# Fitting a nanobody to an HD domain-containing protein

How can one binder suit a surface that is both oily and polar? This site on an HD domain-containing protein from Bacteroidota combines hydrophobic helix side chains, charged residues and exposed loop backbone. Burying the oily parts is generally favorable, but polar groups that lose their water need new partners.

Target sequence: MSFRKLKVFIIQKLQSEIPQTLSYHGVHHTLEVLEVCNQYIKRLKIAKREAELLRTAALLHDTGFIWTYTKHEERGVSFAREILPDWGFHENEIDRISKMILATRIPQKPQNLLEEILCDADLDYLGTNRFYTIGSTLYRELLTFKLIDNEDSWDKIQINFLSHHRYHTKYGKKYREPQKRHNLETIFRRKGFQKEDIESDL

Starting nanobody (VHH): EVQLVESGGGLVQPGGSLTLSCAASGSNISYFEMAWYRQAPGKKRELVAGIDASRGTEYADSVKGRFTISRDNAKNSVYLQMNSLRAEDTAVYYCAVDIDILGRTYHWGQGTLVTVSS

The two are predicted to dock like this:
């Protein structure tokens, strides 16, 4: 079975079926996560079959958004279990892919290296200079669904999340945490929020 | 911002029934998990019933068999049918939507009081 053929199938499904209102959770996000996973695979010299499991999990991790916003990870696992037998994956491999998809659920609690890589890839942008550009697409998505009403509420959510999020891989800890910390500090300075203000709201 | 408005609370005798309604506006709730929570004075808010986007349901053990959650996505509404009410069911009942913004995050209605008393 060809990963290239699986990728074409899934990307076409996302393009045709994922709601257009998802400015962050669109097909572009899946492609970016897959690309980051490929960088980790090369960097860490991940074995061929393990790399295929990771790439497949990355490709499928957000398919649940076709059907649901809430618990999209579980819905995506249901879809993965439905289709992956026809693509040559054994039951134990489907179980591993499913656990990787579930591990992306926030708060992320990955249990092994492949799960850590997918979790870090899923949130790679937090520790890059693209933080605001990509984060703004999630802000717009939430505004479209009327789930938040202003930028101050969004900033409080981001500050709380960034304060508790930690990258899992050695690479993420070394090369993403410093920029993530800088991005968090920039939100504090721009908006005048205090750490105590955010923690007291929780 | 999504608005959740509960109704149908009131005073009822033990063994009686009530139907709570939650009307949502501002957002289409069909993509989200909805829930009813309740809070008695001096206690923390607890889950009563939940219903996911595929109409799968869950219930707290204390209400299983007596309460039924349902949703009508065309009316953008969620319901809680409460039968065989007991004094310990007395609480303010809250409708909630699970927004799942960077983790599990609930958006809450204002609440409706249910009093079960002789």
């Amino acid at each position: 079975m060809s990963f290239r053929k699986l990728k074409v199938f899934i990307i076409q499904k996302l393009q045709s079926e994922i709601p257009q209102t998802l400015s962050y959770h669109g097909v572009h996000h899946t492609l970016e996560v897959l690309e980051v996973c490929n960088q980790y695979i090369k960097r860490l010299k991940i074995a061929k079959r393990e790399a295929e499991l990771l790439r497949t999990a990355a490709l499928l991790h957000d398919t649940g958004f076709i059907w649901t916003y809430t618990k999209h990870e579980e819905r995506g696992v249901s879809f993965a279990r439905e289709i992956l037998p026809d693509w040559g994956f054994h039951e134990n491999e489907i179980d591993r892919i499913s656990k990787m998809i579930l591990a992306t659920r926030i708060p992320q609690k990955p249990q092994n290296l492949l799960e850590e890589i997918l979790c870090d890839a899923d949130l790679d942008y937090l520790g890059t200079n693209r933080f605001y550009t990509i984060g703004s697409t999630l802000y717009r998505e939430l505004l479209t669904f009327k789930l938040i009403d202003n930028e101050d509420s969004w900033d409080k959510i981001q500050i709380n999340f960034l304060s508790h999020h930690r990258y899992h891989t050695k690479y993420g800890k070394k090369y993403r945490e410093p920029q993530k910390r800088h991005n968090l500090e920039t939100i504090f300075r721009r908006k005048g929020f205090q750490k105590e203000d955010i923690e007291s709201d929780l | 911002e999504v608005q959740l408005v509960e109704s149908g609370g009131g005073l009822v005798q033990p063994g009686g029934s009530l139907t709570l309604s939650c009307a949502a506006s501002g957002s289409n709730i069909s993509y989200f998990e909805m829930a009813w929570y309740r809070q008695a004075p001096g206690k923390k808010r607890e889950l009563v019933a939940g219903i996911d986007a595929s109409r799968g349901t869950e219930y707290a053990d204390s209400v299983k068999g007596r309460f039924t959650i349902s949703r009508d996505n065309a009316k953008n509404s969620v319901y809680l049918q409460m039968n065989s009410l007991r004094a310990e069911d007395t609480a303010v009942y809250y409708c909630a939507v699970d927004i799942d913004i960077l983790g599990r995050t609930y958006h809450w209605g204002q609440g409706t009081l249910v009093t079960v008393s002789s």

Every structure and binding outcome here comes from computation rather than experiment. Numbering runs sequentially along each chain, not by an antibody scheme. The starting nanobody is the first lead.

## 1. D98F

Binder Asp98, in CDR3, rests against target Thr70 and hydrogen-bonds to it through its own backbone. What is the net effect of D98F on binding?

A net loss is predicted, and the current lead stays. The design has no reliable pose, but a bulky ring may crowd the target loop where the small aspartate fits.

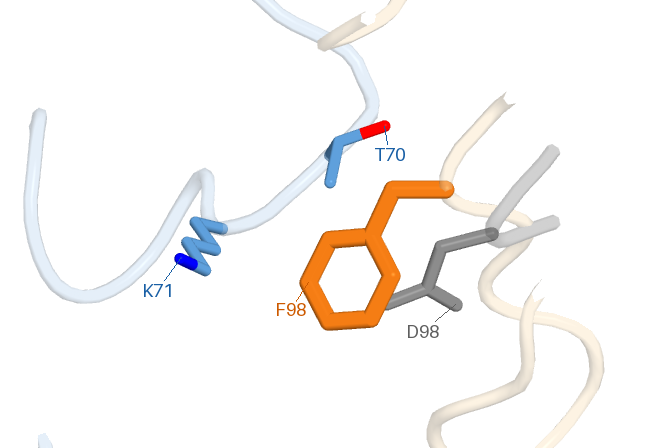
D98F is shown with the old side chain gray, the new one orange, and target Thr70 and Lys71 blue. These views use one predicted model apiece and draw its polar contacts as dashes; some don't hold up in repeat predictions, and the text doesn't count them.

## 2. A53H and D100R

Binder Ala53, in CDR2, grazes target Thr68, while Asp100, in CDR3, lies near the like-charged target Glu73. Which binds more strongly, the A53H/D100R design or the current lead?

The current lead is predicted to. Reversing the charge might seem to relieve repulsion, but the design cannot be placed with confidence, and neither larger side chain can be blamed alone.

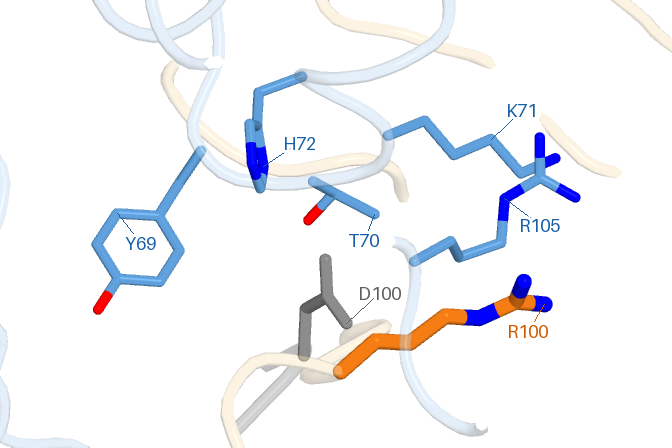
D100R is shown with target Tyr69, Thr70, Lys71, His72 and Arg105.

## 3. F32M

Binder Phe32, in CDR1, nestles among target Tyr69, Phe145 and Leu147. Would someone ordering the F32M design expect better or worse binding?

Worse binding is predicted, so phenylalanine stays. No dependable pose emerges, but flexible methionine is probably a poor substitute for a flat, rigid ring among aromatic neighbors.

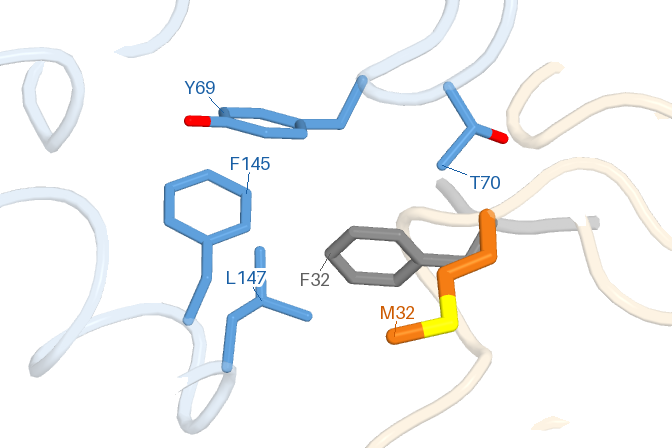
F32M is shown with target Tyr69, Phe145 and Leu147.

## 4. F32I and L102Y

Binder Phe32 occupies that aromatic cluster, while Leu102, in CDR3, meets target Leu138, Trp154, Ile157 and Phe161. Do F32I and L102Y disrupt association?

Yes, disruption is predicted, and both are dropped. The binder finds no convincing placement. Losing the ring at 32 could suffice, as F32M suggests, so the effect of tyrosine remains unclear.

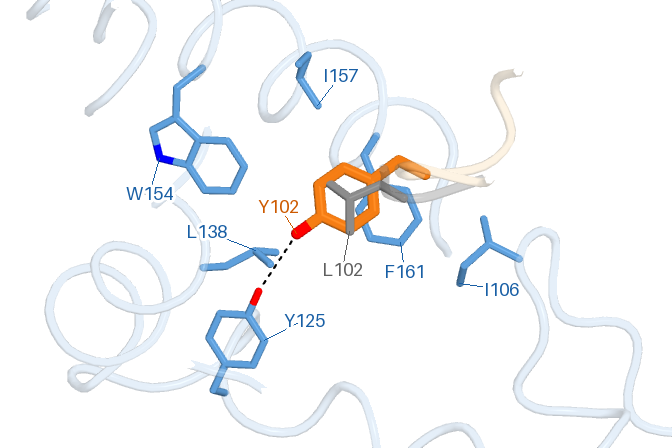
L102Y is shown with target Tyr125, Leu138, Trp154 and Phe161.

## 5. I101V

Binder Ile101, in CDR3, touches target Leu142 and Ile157. Is I101V predicted to strengthen or weaken binding?

It is predicted to strengthen it, and this design becomes the current lead. Val101 keeps the contact with Leu142 but loses Ile157, while binder Asp100 gains a salt bridge to target Arg105. Trimming one carbon may let CDR3 settle more comfortably.

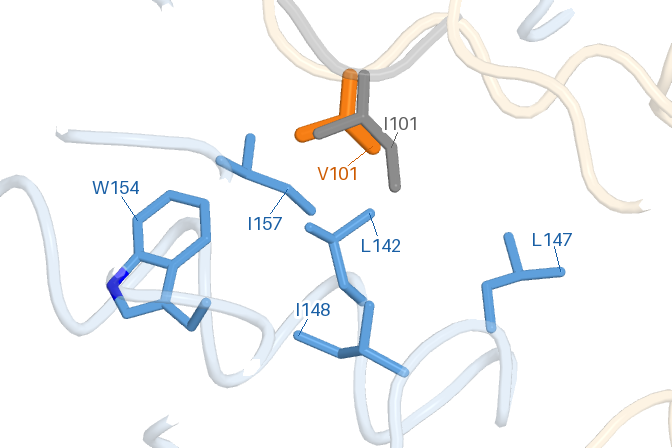
I101V is shown with target Leu142, Leu147 and Ile157.

## 6. Y31M, E33D and S54E

In CDR1, binder Tyr31 touches target Pro19, Trp67, Thr68, Tyr69 and Phe145 and hydrogen-bonds to the backbone of Phe65. Binder Glu33 holds target Thr70 and pairs with Lys71, while Ser54, in CDR2, has no steady partner. Do Y31M, E33D and S54E make a weaker binder?

They are predicted to make a stronger one, and all three carry forward. Met31 keeps target Pro19, Thr68 and the backbone bonds to Thr68 and Tyr69, and Asp33 preserves the glutamate's contacts. Glu54 lies against target Trp67 and forms a salt bridge with Arg75, and binder Glu1 gains a backbone hydrogen bond to target Asp149. The new charge pair plausibly helps, though no replacement is isolated.

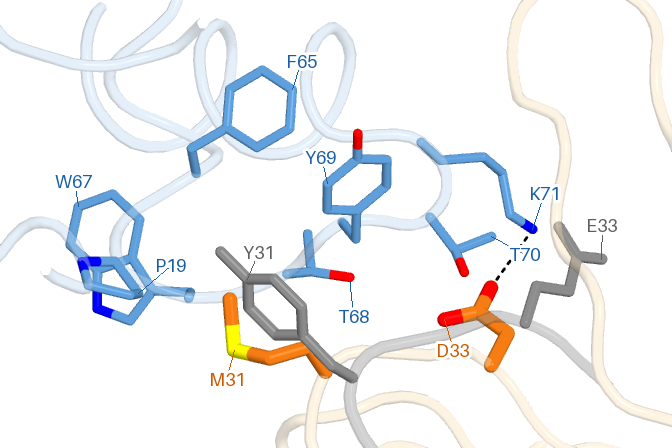
Y31M and E33D are shown with target Pro19 and the stretch from Phe65 to Lys71.

## 7. R55G, D100E and R104P

In the current lead, Arg55 in CDR2 and Asp100 and Arg104 in CDR3 all lack steady target contacts. What net effect do R55G, D100E and R104P have?

Essentially none is predicted, so the current lead stays. Glu100 reaches target Tyr69 and Thr70, bonds to the Lys71 backbone and pairs with Arg105, but also approaches negative Glu73. Gly55 remains free, Pro104 brushes target Arg105 and Ile106, and binder Val101 touches target Ile157. Repulsion and the cost of burying charge may offset the added contacts.

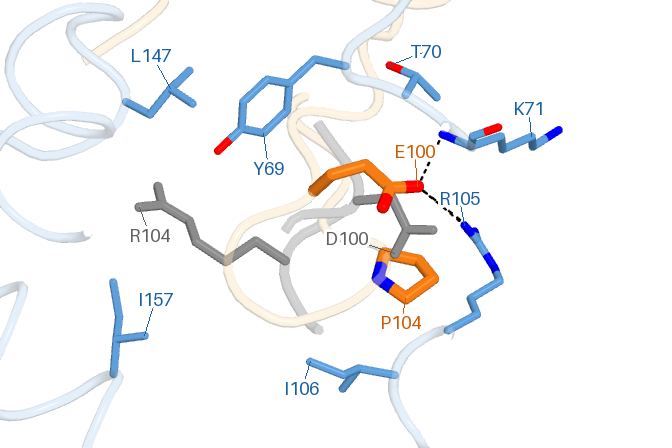
D100E and R104P are shown with target Thr70, Lys71, Arg105 and Ile106.

## 8. D33P and A53V

Binder Asp33 bonds through its backbone to target Thr70 and pairs with Lys71, while binder Ala53 rests on target Thr68. How does the D33P/A53V design rank against the current lead?

The current lead has the stronger predicted binding. Val53 adds contact with target Trp67, but Pro33, though still touching Thr70, loses both polar interactions. Proline has no backbone NH to donate, a likely cause, although valine may contribute.

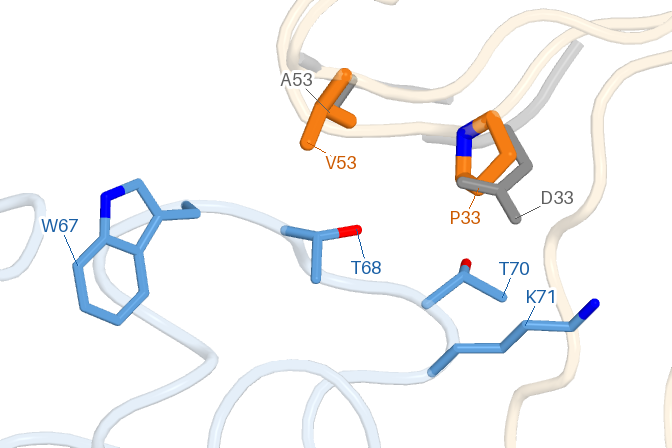
D33P and A53V are shown with target Trp67, Thr68, Thr70 and Lys71.

## 9. M31V and F32M

Binder Met31 lies on target Pro19 and Thr68, with backbone bonds to Thr68 and Tyr69, and binder Phe32 meets target Tyr69, Phe145 and Leu147. Should a design with M31V and F32M bind better or worse?

It is predicted to bind far worse and is set aside, with no trustworthy pose. F32M is already unfavorable alone in an earlier lead, and valine, which branches next to the backbone, may also disturb the neighboring hydrogen bonds.

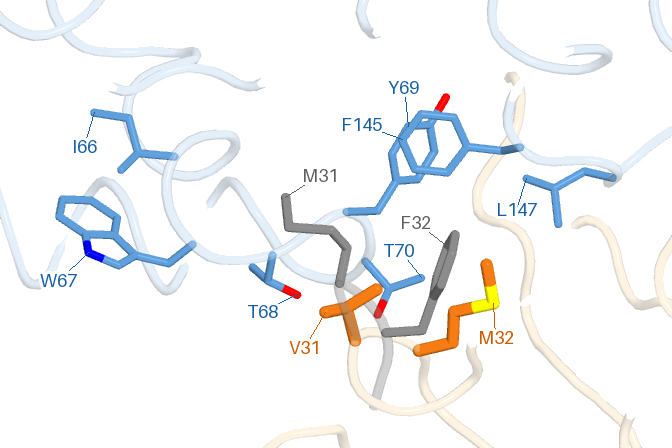
M31V and F32M are shown with target Thr68, Tyr69, Phe145 and Leu147.

## 10. D100E

Binder Asp100 has no steady partner in the current lead. Does D100E alone disrupt association?

No, modelled association is about the same, and aspartate stays. Glu100 touches target Thr70 and Lys71 and bonds to the Lys71 backbone, but sits near Glu73. Its extra reach may buy attraction and repulsion in similar measure.

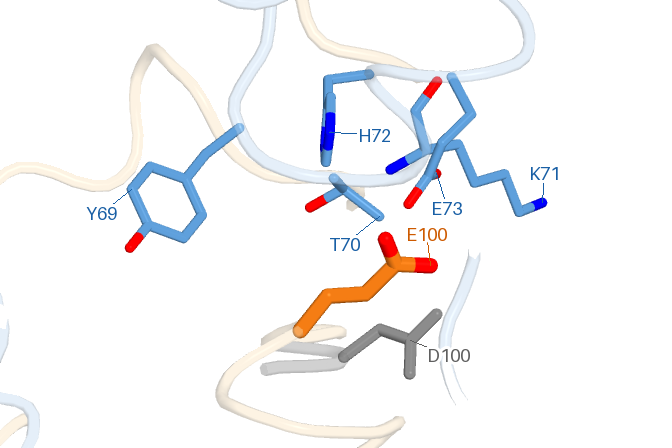
D100E is shown with target Thr70, Lys71 and Glu73.

## 11. D33Q

Binder Asp33 holds target Thr70 and forms a salt bridge with Lys71. Does the neutral replacement D33Q strengthen or weaken predicted binding?

It does neither, so the current lead stays. Gln33 loses the salt bridge but keeps the packing and backbone bond with Thr70. This suggests that the charge here is dispensable.

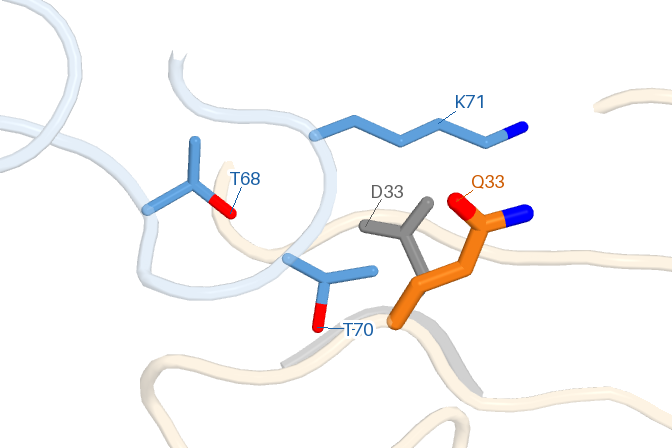
D33Q is shown with target Thr68, Thr70 and Lys71.

## 12. D33S, E54L and L102Y

Binder Asp33 engages target Thr70 and Lys71, binder Glu54 meets target Trp67 and Arg75, and binder Leu102 sits against target Leu138, Trp154 and Phe161. Might D33S, E54L and L102Y make a weaker binder?

Yes, a weaker one is predicted, and none is kept. Ser33 retains Thr70 without the salt bridge, Leu54 merely touches Arg75, and binder Glu1 loses its bond to target Asp149. Tyr102 adds target Ile106, Ile157, Gln158 and a hydrogen bond to Tyr125, and binder Asp100 and Val101 also gain packing. The lost Arg75 pairing may outweigh these additions, or tyrosine may fit with strain; this design cannot separate the causes.

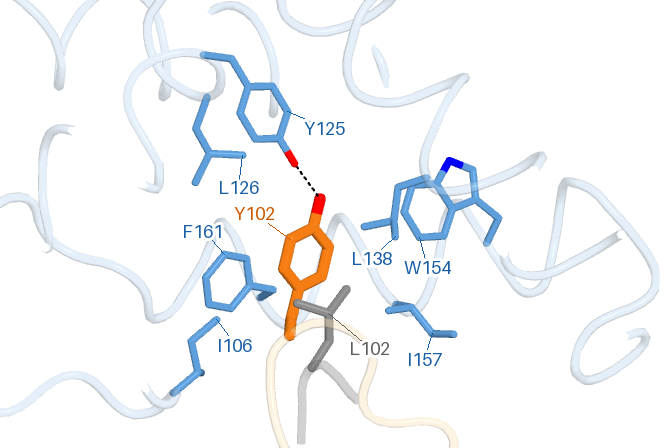
L102Y is shown with target Ile106, Tyr125, Trp154 and Phe161.

## 13. A53L and R104N

Binder Ala53 sits against target Thr68, while binder Arg104 has no lasting contact. What is the net effect of A53L with R104N?

A large loss is predicted, and the current lead stays. There is no reliable pose to inspect. Crowding by leucine would fit the losses in designs carrying histidine or valine at 53, although each includes a second replacement.

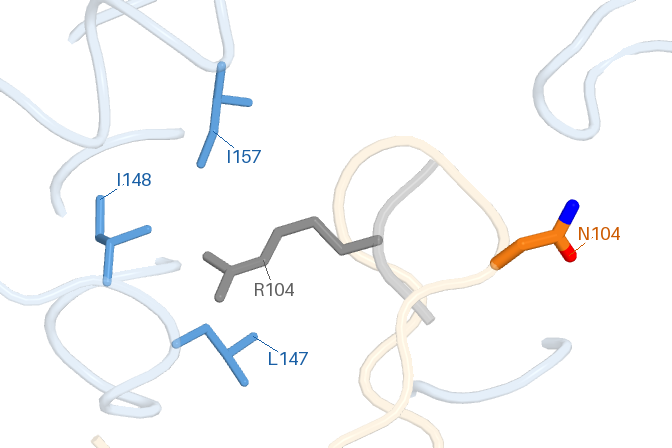
R104N is shown on the earlier design's pose with target Leu147, Ile148 and Ile157.

## 14. D52G and R104P

Neither binder Asp52, in CDR2, nor Arg104 contacts the target steadily. Which binds more strongly, the D52G/R104P design or the current lead?

The new design is predicted to, and it takes over as the current lead. Gly52 has no steady partner and Pro104 only skims target Arg105 and Ile106, so contacts do not explain the gain. Glycine's freedom or proline's stiffness may favor a suitable loop shape, though R104P also appears in the neutral design 7.

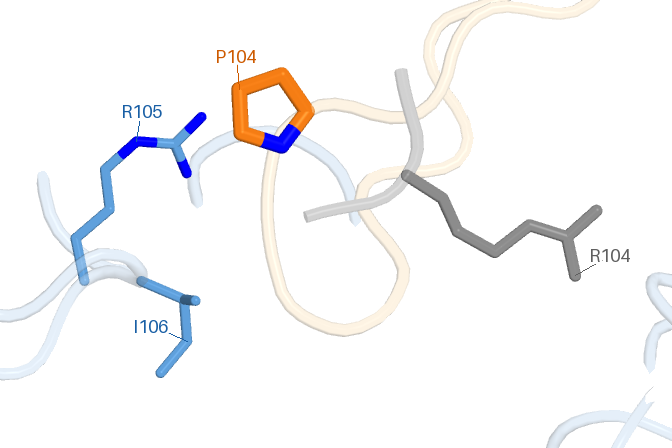
R104P is shown with target Arg105 and Ile106, the earlier binder laid onto the new pose.

## 15. G26K and D33L

Binder Gly26, in CDR1, lightly touches target Phe145 and Lys146. Binder Asp33 still rests on target Thr70 and bonds to it through its backbone, now without a salt bridge. Would a design ordered with G26K and D33L bind better or worse?

Better binding is predicted, and both are kept. Leu33 preserves the Thr70 interactions, while Lys26 only grazes target Lys146. Nearby, binder Val2 meets target Leu147, binder Asn28 pairs backbones with target Phe145, and binder Ser27 moves its hydrogen bond from the Phe145 backbone to that of Lys146. This adjustment may explain the gain, but neither replacement earns sole credit.

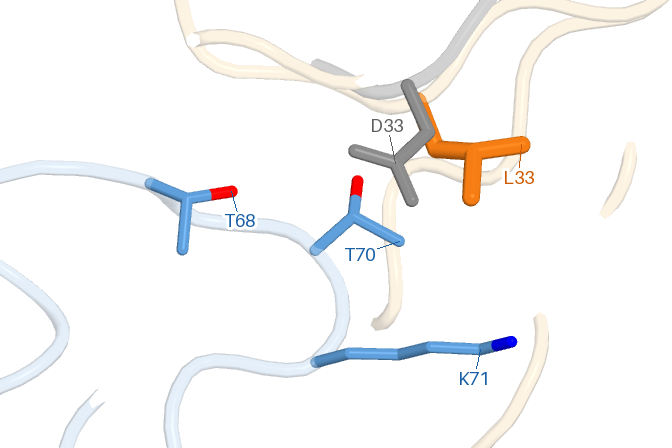
D33L is shown with target Thr68, Thr70 and Lys71.

## What this target wants

Design 15 is the overall best, with a confidently modelled interface and far better predicted binding than the start. Relative to that start, it carries G26K, Y31M, E33L, D52G, S54E, I101V and R104P.

Final sequence: EVQLVESGGGLVQPGGSLTLSCAASKSNISMFLMAWYRQAPGKKRELVAGIGAERGTEYADSVKGRFTISRDNAKNSVYLQMNSLRAEDTAVYYCAVDIDVLGPTYHWGQGTLVTVSS

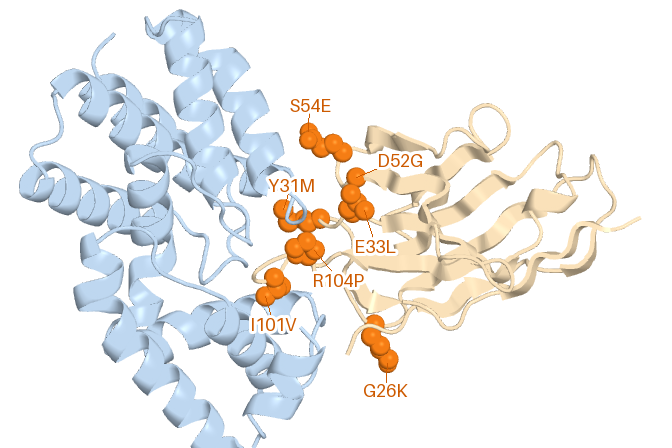
The final complex shows the target in pale blue and the binder in pale orange, with side chains that differ from the start as orange spheres.

The predictions favor a binder whose backbone at 31, 33 and 98 hydrogen-bonds to the target loop from Thr68 to Thr70. Methionine serves at 31 and small aspartate at 98, while 33 needs no charge. They also favor an aromatic ring at 32 against target Tyr69, Phe145 and Leu147, compact valine at 101 against target Leu142, and leucine at 102 in the hydrophobic patch around target Trp154. In CDR2, the favored designs keep alanine at 53 and offer glutamate at 54 to target Arg75.

The clearest replacements to avoid are methionine at 32 and phenylalanine at 98. Valine at 31, proline at 33, larger residues at 53, leucine at 54, arginine at 100 and tyrosine at 102 are suspect, but appear only in combinations. Extra contacts alone do not ensure better predicted binding, as an acid reaching toward target Glu73 illustrates.